Q: What is the target, and where does the binder sit?

A: It is nicotinamide-nucleotide adenylyltransferase 1 from Sulfolobales, an enzyme of NAD synthesis. A 64-residue minibinder lies along one of its strands and touches the neighbouring helices and loops. All structures and binding effects here are model predictions, not experimental findings.

Q: This is the target sequence: MRALFPGRFQPFHLGHLQVVKWLLDRYEELIIMIGSGQESHSPYNPFTAGERLVMVKESLAETGIDLRKVVIFPVMESFTSKNWIRIVEMYSPHFDVIISGNPLVYTVAKEAGYMVERVPMFNRDIYNATRIRKLIMENDLKWMECVPKSVSQFIRDIKGDERIRDVTKNDYTED

And this is the starting binder: MSDRDFNIVGFAAIEKDDVVYFVWYQIDRDGDISVSVEAADGSTPVSDEVRAEAVEYVRRLWRR

Folding the sequences together gives this model.
Amino acid sequence: MRALFPGRFQPFHLGHLQVVKWLLDRYEELIIMIGSGQESHSPYNPFTAGERLVMVKESLAETGIDLRKVVIFPVMESFTSKNWIRIVEMYSPHFDVIISGNPLVYTVAKEAGYMVERVPMFNRDIYNATRIRKLIMENDLKWMECVPKSVSQFIRDIKGDERIRDVTKNDYTED
Amino acid sequence: MSDRDFNIVGFAAIEKDDVVYFVWYQIDRDGDISVSVEAADGSTPVSDEVRAEAVEYVRRLWRR
């Protein structure tokens, strides 16, 4: 069976990695779909689809996951989540089950008649992308403890921490 | 079926002769596949045969 695991991965973090490991113990193959692939350089979506693809691949490689079991691809959504499932059908290889911890993704996929499985909780208070982006914006190096080592290195290599601070400051006044 | 708005890009991996290769692929709107292939071991040369197998793997992956 092949599972589809959608996410924005802004950035890919240790909670995501734990989900991937959990899925590969249960499914033969995994599709990791990077949502909002057209979005970048904004507070909600600082990283490009290509950058997020590298983060995912490098994290799995450093963990020793057999990458022959994994396909990674972004989808370019032309609007918000309403047609999300249509875009999945158009752009995804075949899959048997959709994996989600996002209530909207779960509901939309289930209403479309797909098999859907809830993702287990892996320290979501610590490992969530919004908190990680906030820590980066604040220059709090604890963010590096929330992501795989390859992700923290990659973000620093592309000056992604500086980018997050720049785009967050420019989108909001500090008043 | 509506036309895709964007090219499909992504990552997959294949094995040939006990060597794993990383495949970065693109599928354009006409269905043409291009790949950038590297050996996971960092040292094995990537032959034209391996590139052709990578393209065929991506094609099969999306035909299903």

Each round makes one substitution in the best design so far. First, the binder's helix residue L61 rests on the target's V71 and P93. Is the L61->A version predicted to be a better binder?

A: No, a far poorer one, and it has no reliable docked position. Alanine is probably too short to cover the nonpolar patch that leucine reaches.

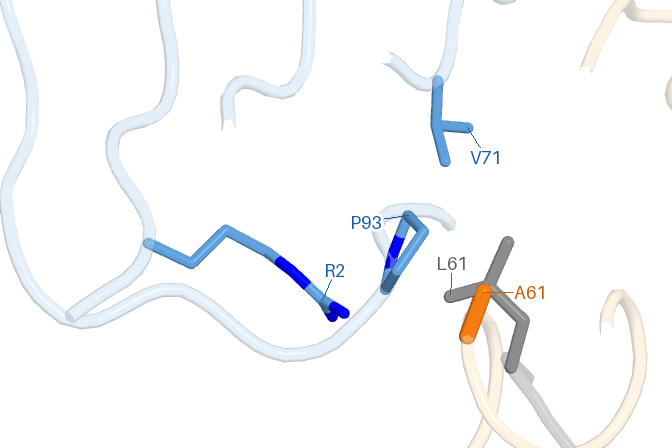
L61->A near target R2, V71 and P93, with the old side chain gray, the new one orange and target residues blue. Each close-up shows one of several predicted models, with close polar atoms joined by dashes; a bond that most other predictions lack is treated as absent in the text.

Q: F11, in the binder's first strand, lies against target L53, K57, L67 and I72, and its backbone hydrogen-bonds to that of I72. Is F11->I harmful or helpful?

A: Harmful, by prediction. The binder's placement becomes uncertain. Isoleucine suits a strand, but it likely cannot fill this hydrophobic site as the broad ring does.

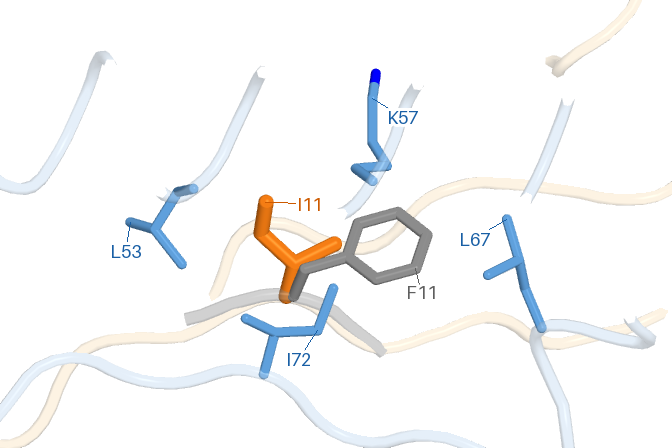
F11->I with target L53, K57, L67 and I72.

Q: The binder's loop residue S2 has no lasting contact with the target. Would S2->L be a gain or a loss?

A: Neither is predicted. Leucine finds no steady partner either, so its extra nonpolar surface seems to go unused.

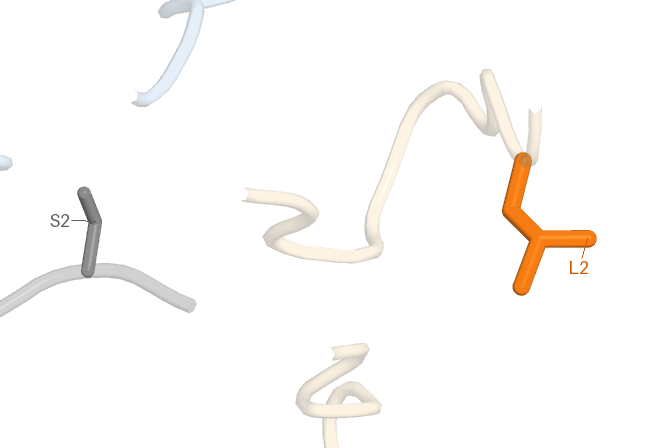
S2->L, with the old binder laid onto the new pose and no target residue near enough to draw.

Q: Is L61->H likely to hurt, given the leucine's contact with target V71 and P93?

A: Yes, it is predicted to hurt badly, and no convincing complex forms. A polar, flat ring is probably a poor match for these nonpolar side chains.

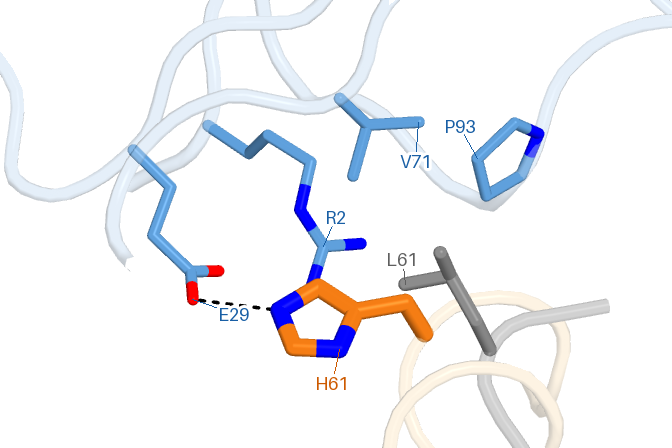
L61->H near target R2, E29, V71 and P93.

Q: Following L61->Y, which offers target V71 and P93 a larger ring, how does the binder compare?

A: Its predicted binding is far worse, without a dependable pose. Since smaller and larger replacements both lose, leucine's shape seems to matter along with its hydrophobicity.

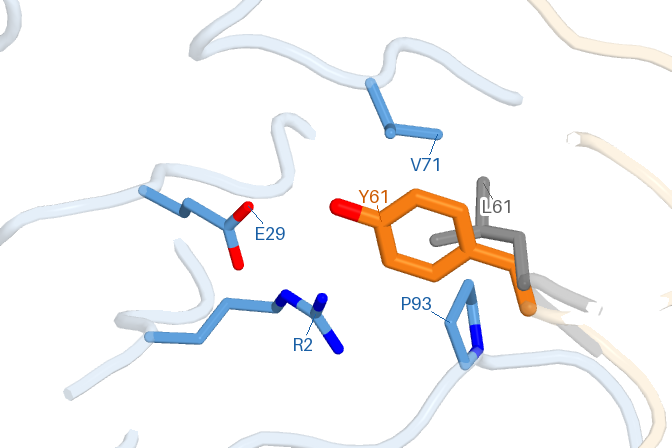
L61->Y laid onto the earlier pose, near target R2, E29, V71 and P93.

Q: Next along the binder's helix, W62 leans on target P93 and hydrogen-bonds to the backbone of Y91. Is the W62->K version expected to bind better?

A: No, much more poorly, and the model cannot place it with confidence. Aromatic rings stack well on proline, and a flexible, charged lysine presumably cannot replace that surface.

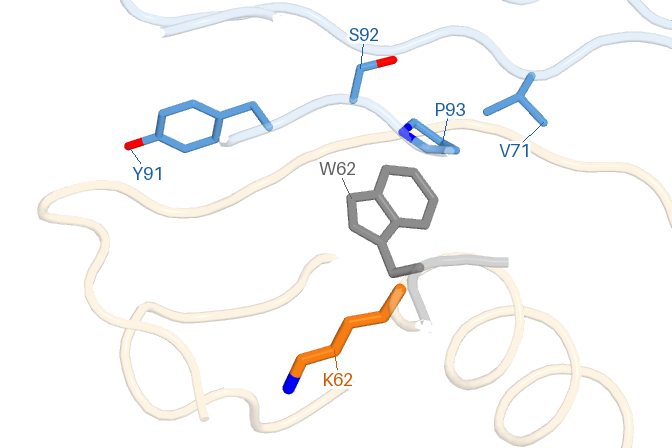
W62->K laid onto the earlier pose, near target V71, Y91, S92 and P93.

Q: The binder's loop residue F6 touches target M76 and makes a backbone hydrogen bond to Y91. Is F6->Y harmful or helpful?

A: Helpful, according to the prediction, and it is carried forward. Y6 packs against target M76 and Y91 and hydrogen-bonds to the M76 backbone. The added hydroxyl likely anchors the loop while the ring preserves the packing.

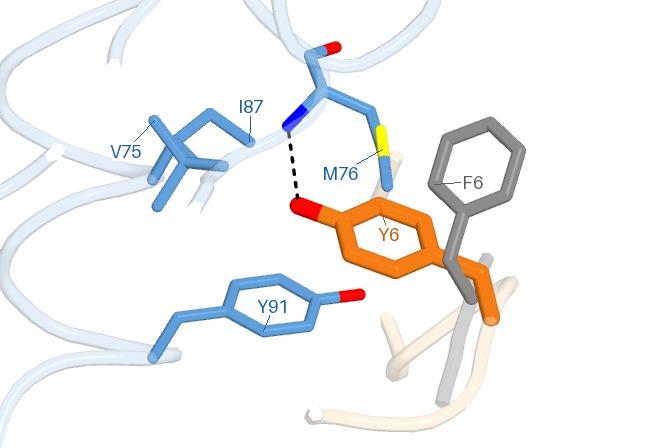
F6->Y with target V75, M76, I87 and Y91.

Q: With Y6 now engaging target M76 and Y91, would Y6->L be a gain or a loss?

A: A predicted loss. Leucine touches target Y91 but gives up M76. The binder shifts, its I8 leaving Y91 and its V20 meeting target R68. Without the ring and hydroxyl, the loop probably cannot bridge M76 and Y91.

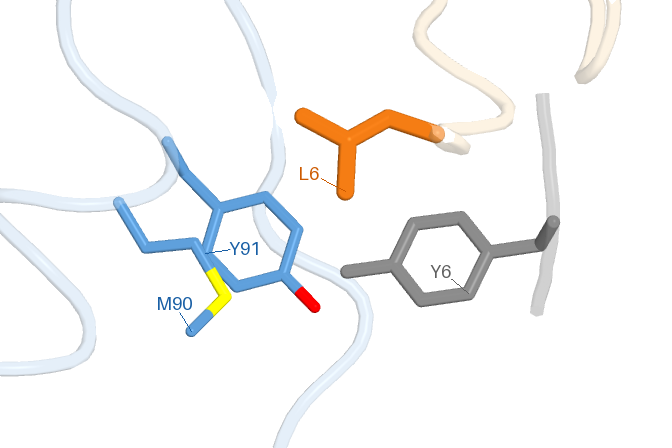
Y6->L near target M90 and Y91, with the old binder laid onto the new pose.

Q: A13, in the binder's first strand, sits against target L67 and R68. Is A13->I likely to hurt?

A: Yes, severely, in the model, which finds no trustworthy pose. The space may fit only something as small as a methyl group, so a branched side chain would push the strand away.

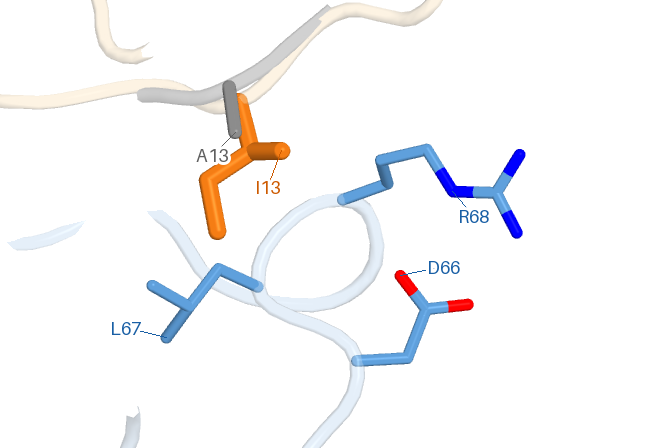
A13->I laid onto the earlier pose, near target D66, L67 and R68.

Q: The binder's helix residue Y57 only grazes target R68. How does the binder compare after Y57->E?

A: It is predicted to bind worse. Glutamate makes no steady contact, despite the nearby arginine. The binder's R60 forms a salt bridge with target E29 but also nears the like-charged target R2, which hydrogen-bonds to the binder's L61 backbone. The binder's I8 leaves target Y91. The tyrosine may help seat the helix, though these mixed changes leave the cause unclear.

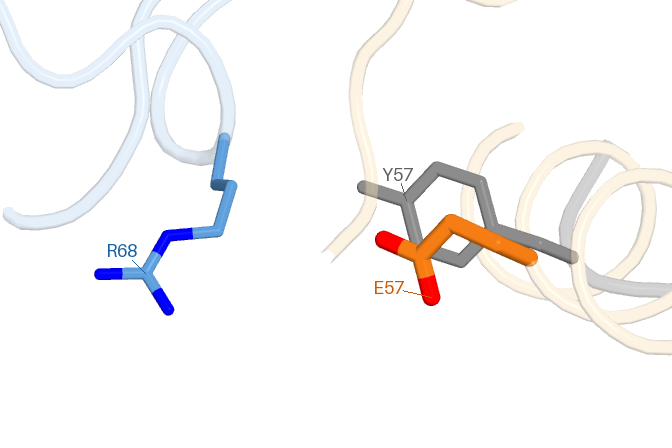
Y57->E with target R68.

Q: The binder's loop residue D3 brushes target M90. Is the D3->N version predicted to be a better binder?

A: No, they are on par, so aspartate stays. Asparagine settles against M90, and the binder's V20 touches target R68, but these peripheral contacts apparently add little.

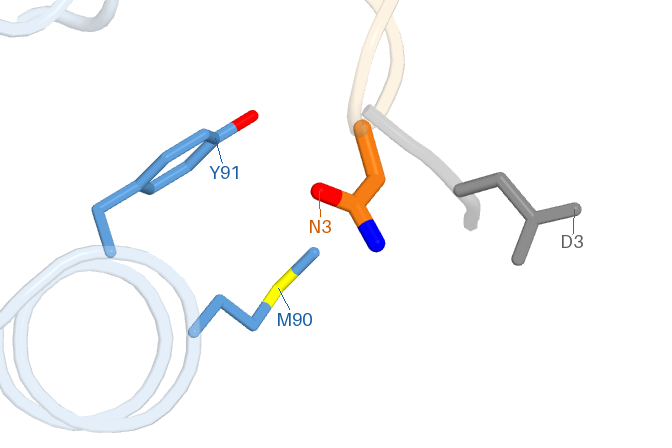
D3->N with target M90 and Y91.

Q: E15, in the binder's first strand, lies against target R68 and forms a salt bridge with it. Is E15->F harmful or helpful?

A: Very harmful, as computed, and the docking becomes unreliable. An aromatic ring can stack on arginine, but here it seems no replacement for an opposite charge.

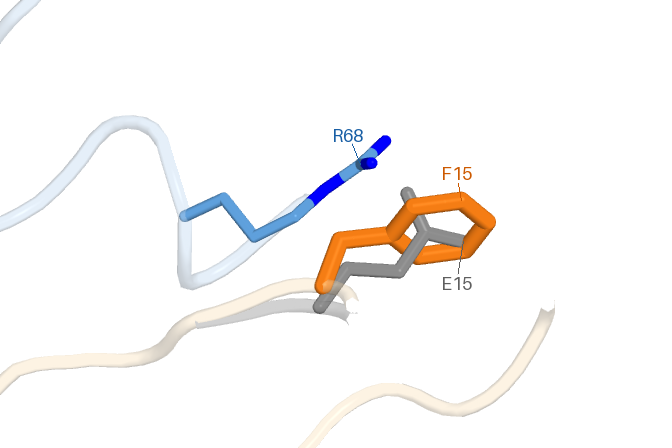
E15->F with target R68.

Q: I8, in the same binder strand, touches target Y91. Would I8->L be a gain or a loss?

A: Neither, in the prediction. Leucine has no steady target contact, while the binder's V20 meets target R68. Isoleucine's contact with Y91 may therefore be worth little, or its loss may be offset.

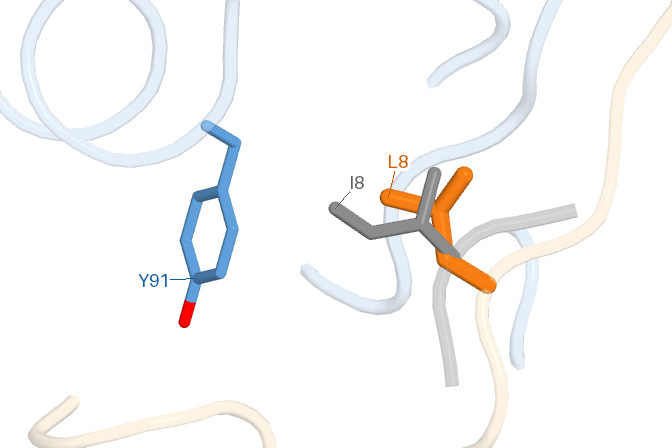
I8->L with target Y91.

Q: In the best design so far, the binder's L61 rests on target V71. Is L61->P likely to hurt?

A: Yes, the predicted damage is large, with no credible pose. Proline lacks leucine's reach and has no backbone NH, so it probably disturbs the end of the helix as well as the packing.

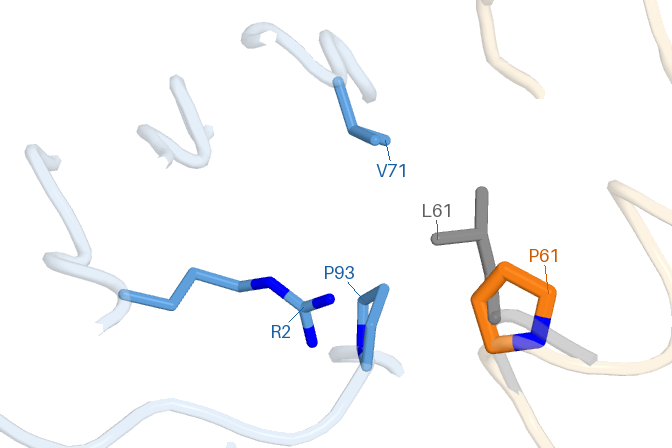
L61->P laid onto the earlier pose, near target R2, V71 and P93.

Q: The binder's I8 still lies against target Y91. Following I8->M, how does it compare?

A: It is predicted to bind better, and M8 joins Y6 in the best design so far. The partner is still Y91, so the contacts alone do not explain the gain. Methionine's flexible, sulfur-bearing chain may fit the ring better than branched isoleucine or leucine.

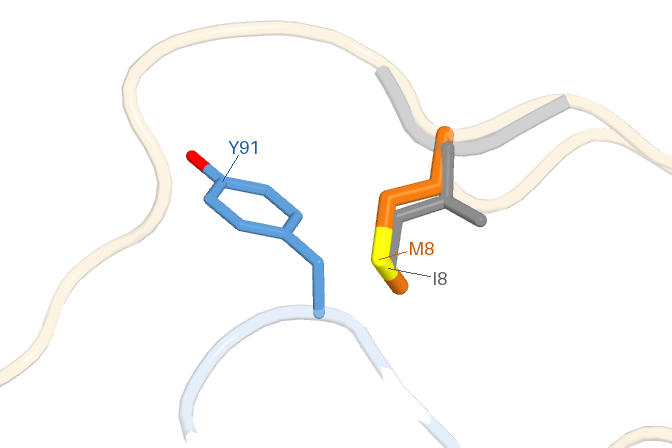
I8->M with target Y91.

Q: The binder's S2 remains free of steady target contact. Is the S2->R version expected to be a better binder?

A: No, they are about level, and serine stays. Arginine just skims target Y91, while the binder's D5 loses a backbone hydrogen bond to that residue. As with leucine, this position seems to matter little.

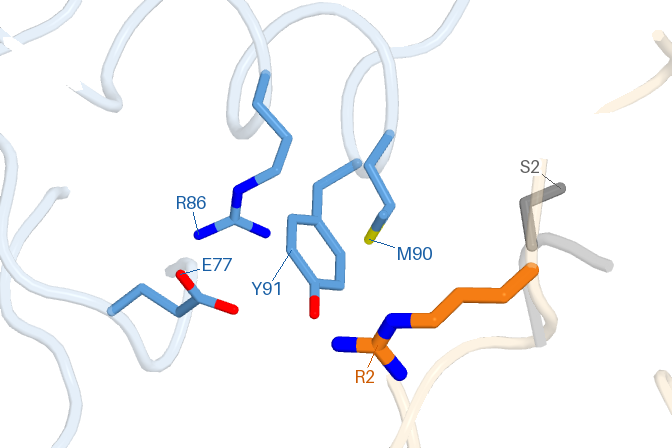
S2->R near target E77, R86, M90 and Y91.

Q: W24, in the binder's second strand, presses on the target's helix residues L53 and K57. Is W24->V harmful or helpful?

A: Helpful, the model says, and it is kept. Valine itself makes no steady target contact, but hydrogen bonds appear elsewhere. The binder's Y57 bonds to the backbone of target R68, and the binder's L61 backbone bonds to target R2 and the H94 backbone. Removing the bulky ring may let the binder seat its helix more closely.

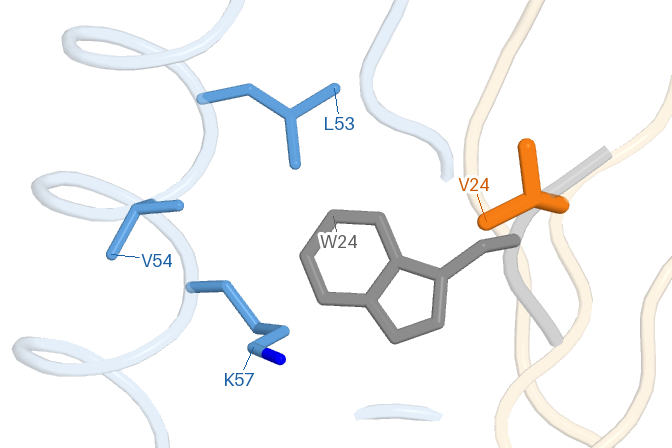
W24->V with target L53, V54 and K57.

Q: The binder's loop residue R4 lies on target Y91. Would R4->F be a gain or a loss?

A: A large predicted loss. Phenylalanine touches both I87 and Y91 of the target, yet the binder loses the hydrogen bonds from its D5 backbone to Y91 and from its Y57 to the R68 backbone. The new packing possibly pulls the binder out of alignment.

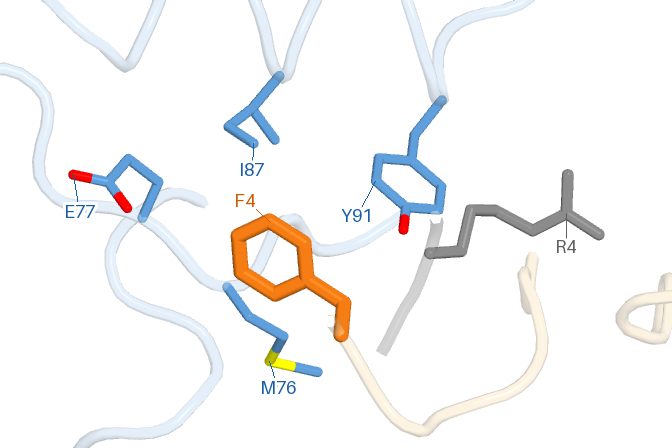
R4->F near target M76, E77, I87 and Y91, with the old binder laid onto the new pose.

Q: V9, in the binder's first strand, lightly touches target F73 and P74. Is V9->P likely to hurt?

A: Yes, greatly, by prediction. Proline packs against target P74 and M76, the binder's W62 against target F73 and Y91, and its V20 against target R68. However, the hydrogen bonds from the binder's D5, Y57 and L61 to target Y91, R68 and R2, respectively, disappear. Proline probably distorts the strand and so displaces distant contacts.

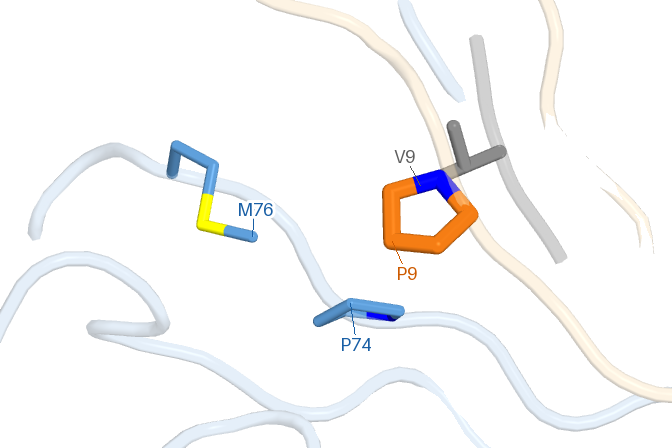
V9->P with target P74 and M76.

Q: Which design is best overall?

A: The one carrying F6->Y, I8->M and W24->V. It is predicted to bind far better than the starting design, with a confidently modelled interface.

Its sequence is: MSDRDYNMVGFAAIEKDDVVYFVVYQIDRDGDISVSVEAADGSTPVSDEVRAEAVEYVRRLWRR

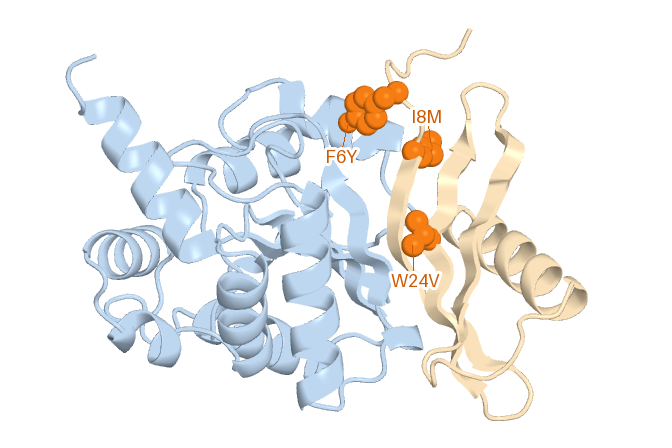
The final complex, with the target pale blue, the binder pale orange and the changed side chains as orange spheres.

Q: What does this target want from a binder?

A: The predictions favor a strand that pairs with the backbone of target I72, with phenylalanine at binder position 11 covering target L53, K57 and I72. Along that strand, they favor a small residue at 13, against target L67 and R68, and glutamate at 15 for the salt bridge to R68.

On the binder's helix, they favor leucine at 61 against target V71 and P93, tryptophan at 62 against S92 and P93, and tyrosine at 57 to reach the R68 backbone. Around target Y91, they prefer arginine at binder position 4, methionine at 8, and tyrosine at 6, which also hydrogen-bonds to the target's M76 backbone. At binder position 24, valine does better than tryptophan despite touching less, while position 2 appears tolerant.

The predictions argue against bulk at binder position 13, proline at 9, losing the ring at 6, 11 or 62, removing the charge at 15, and every replacement tried at 61. They also disfavor added hydrophobic packing, as at position 4, when it comes at the cost of hydrogen bonds across the interface.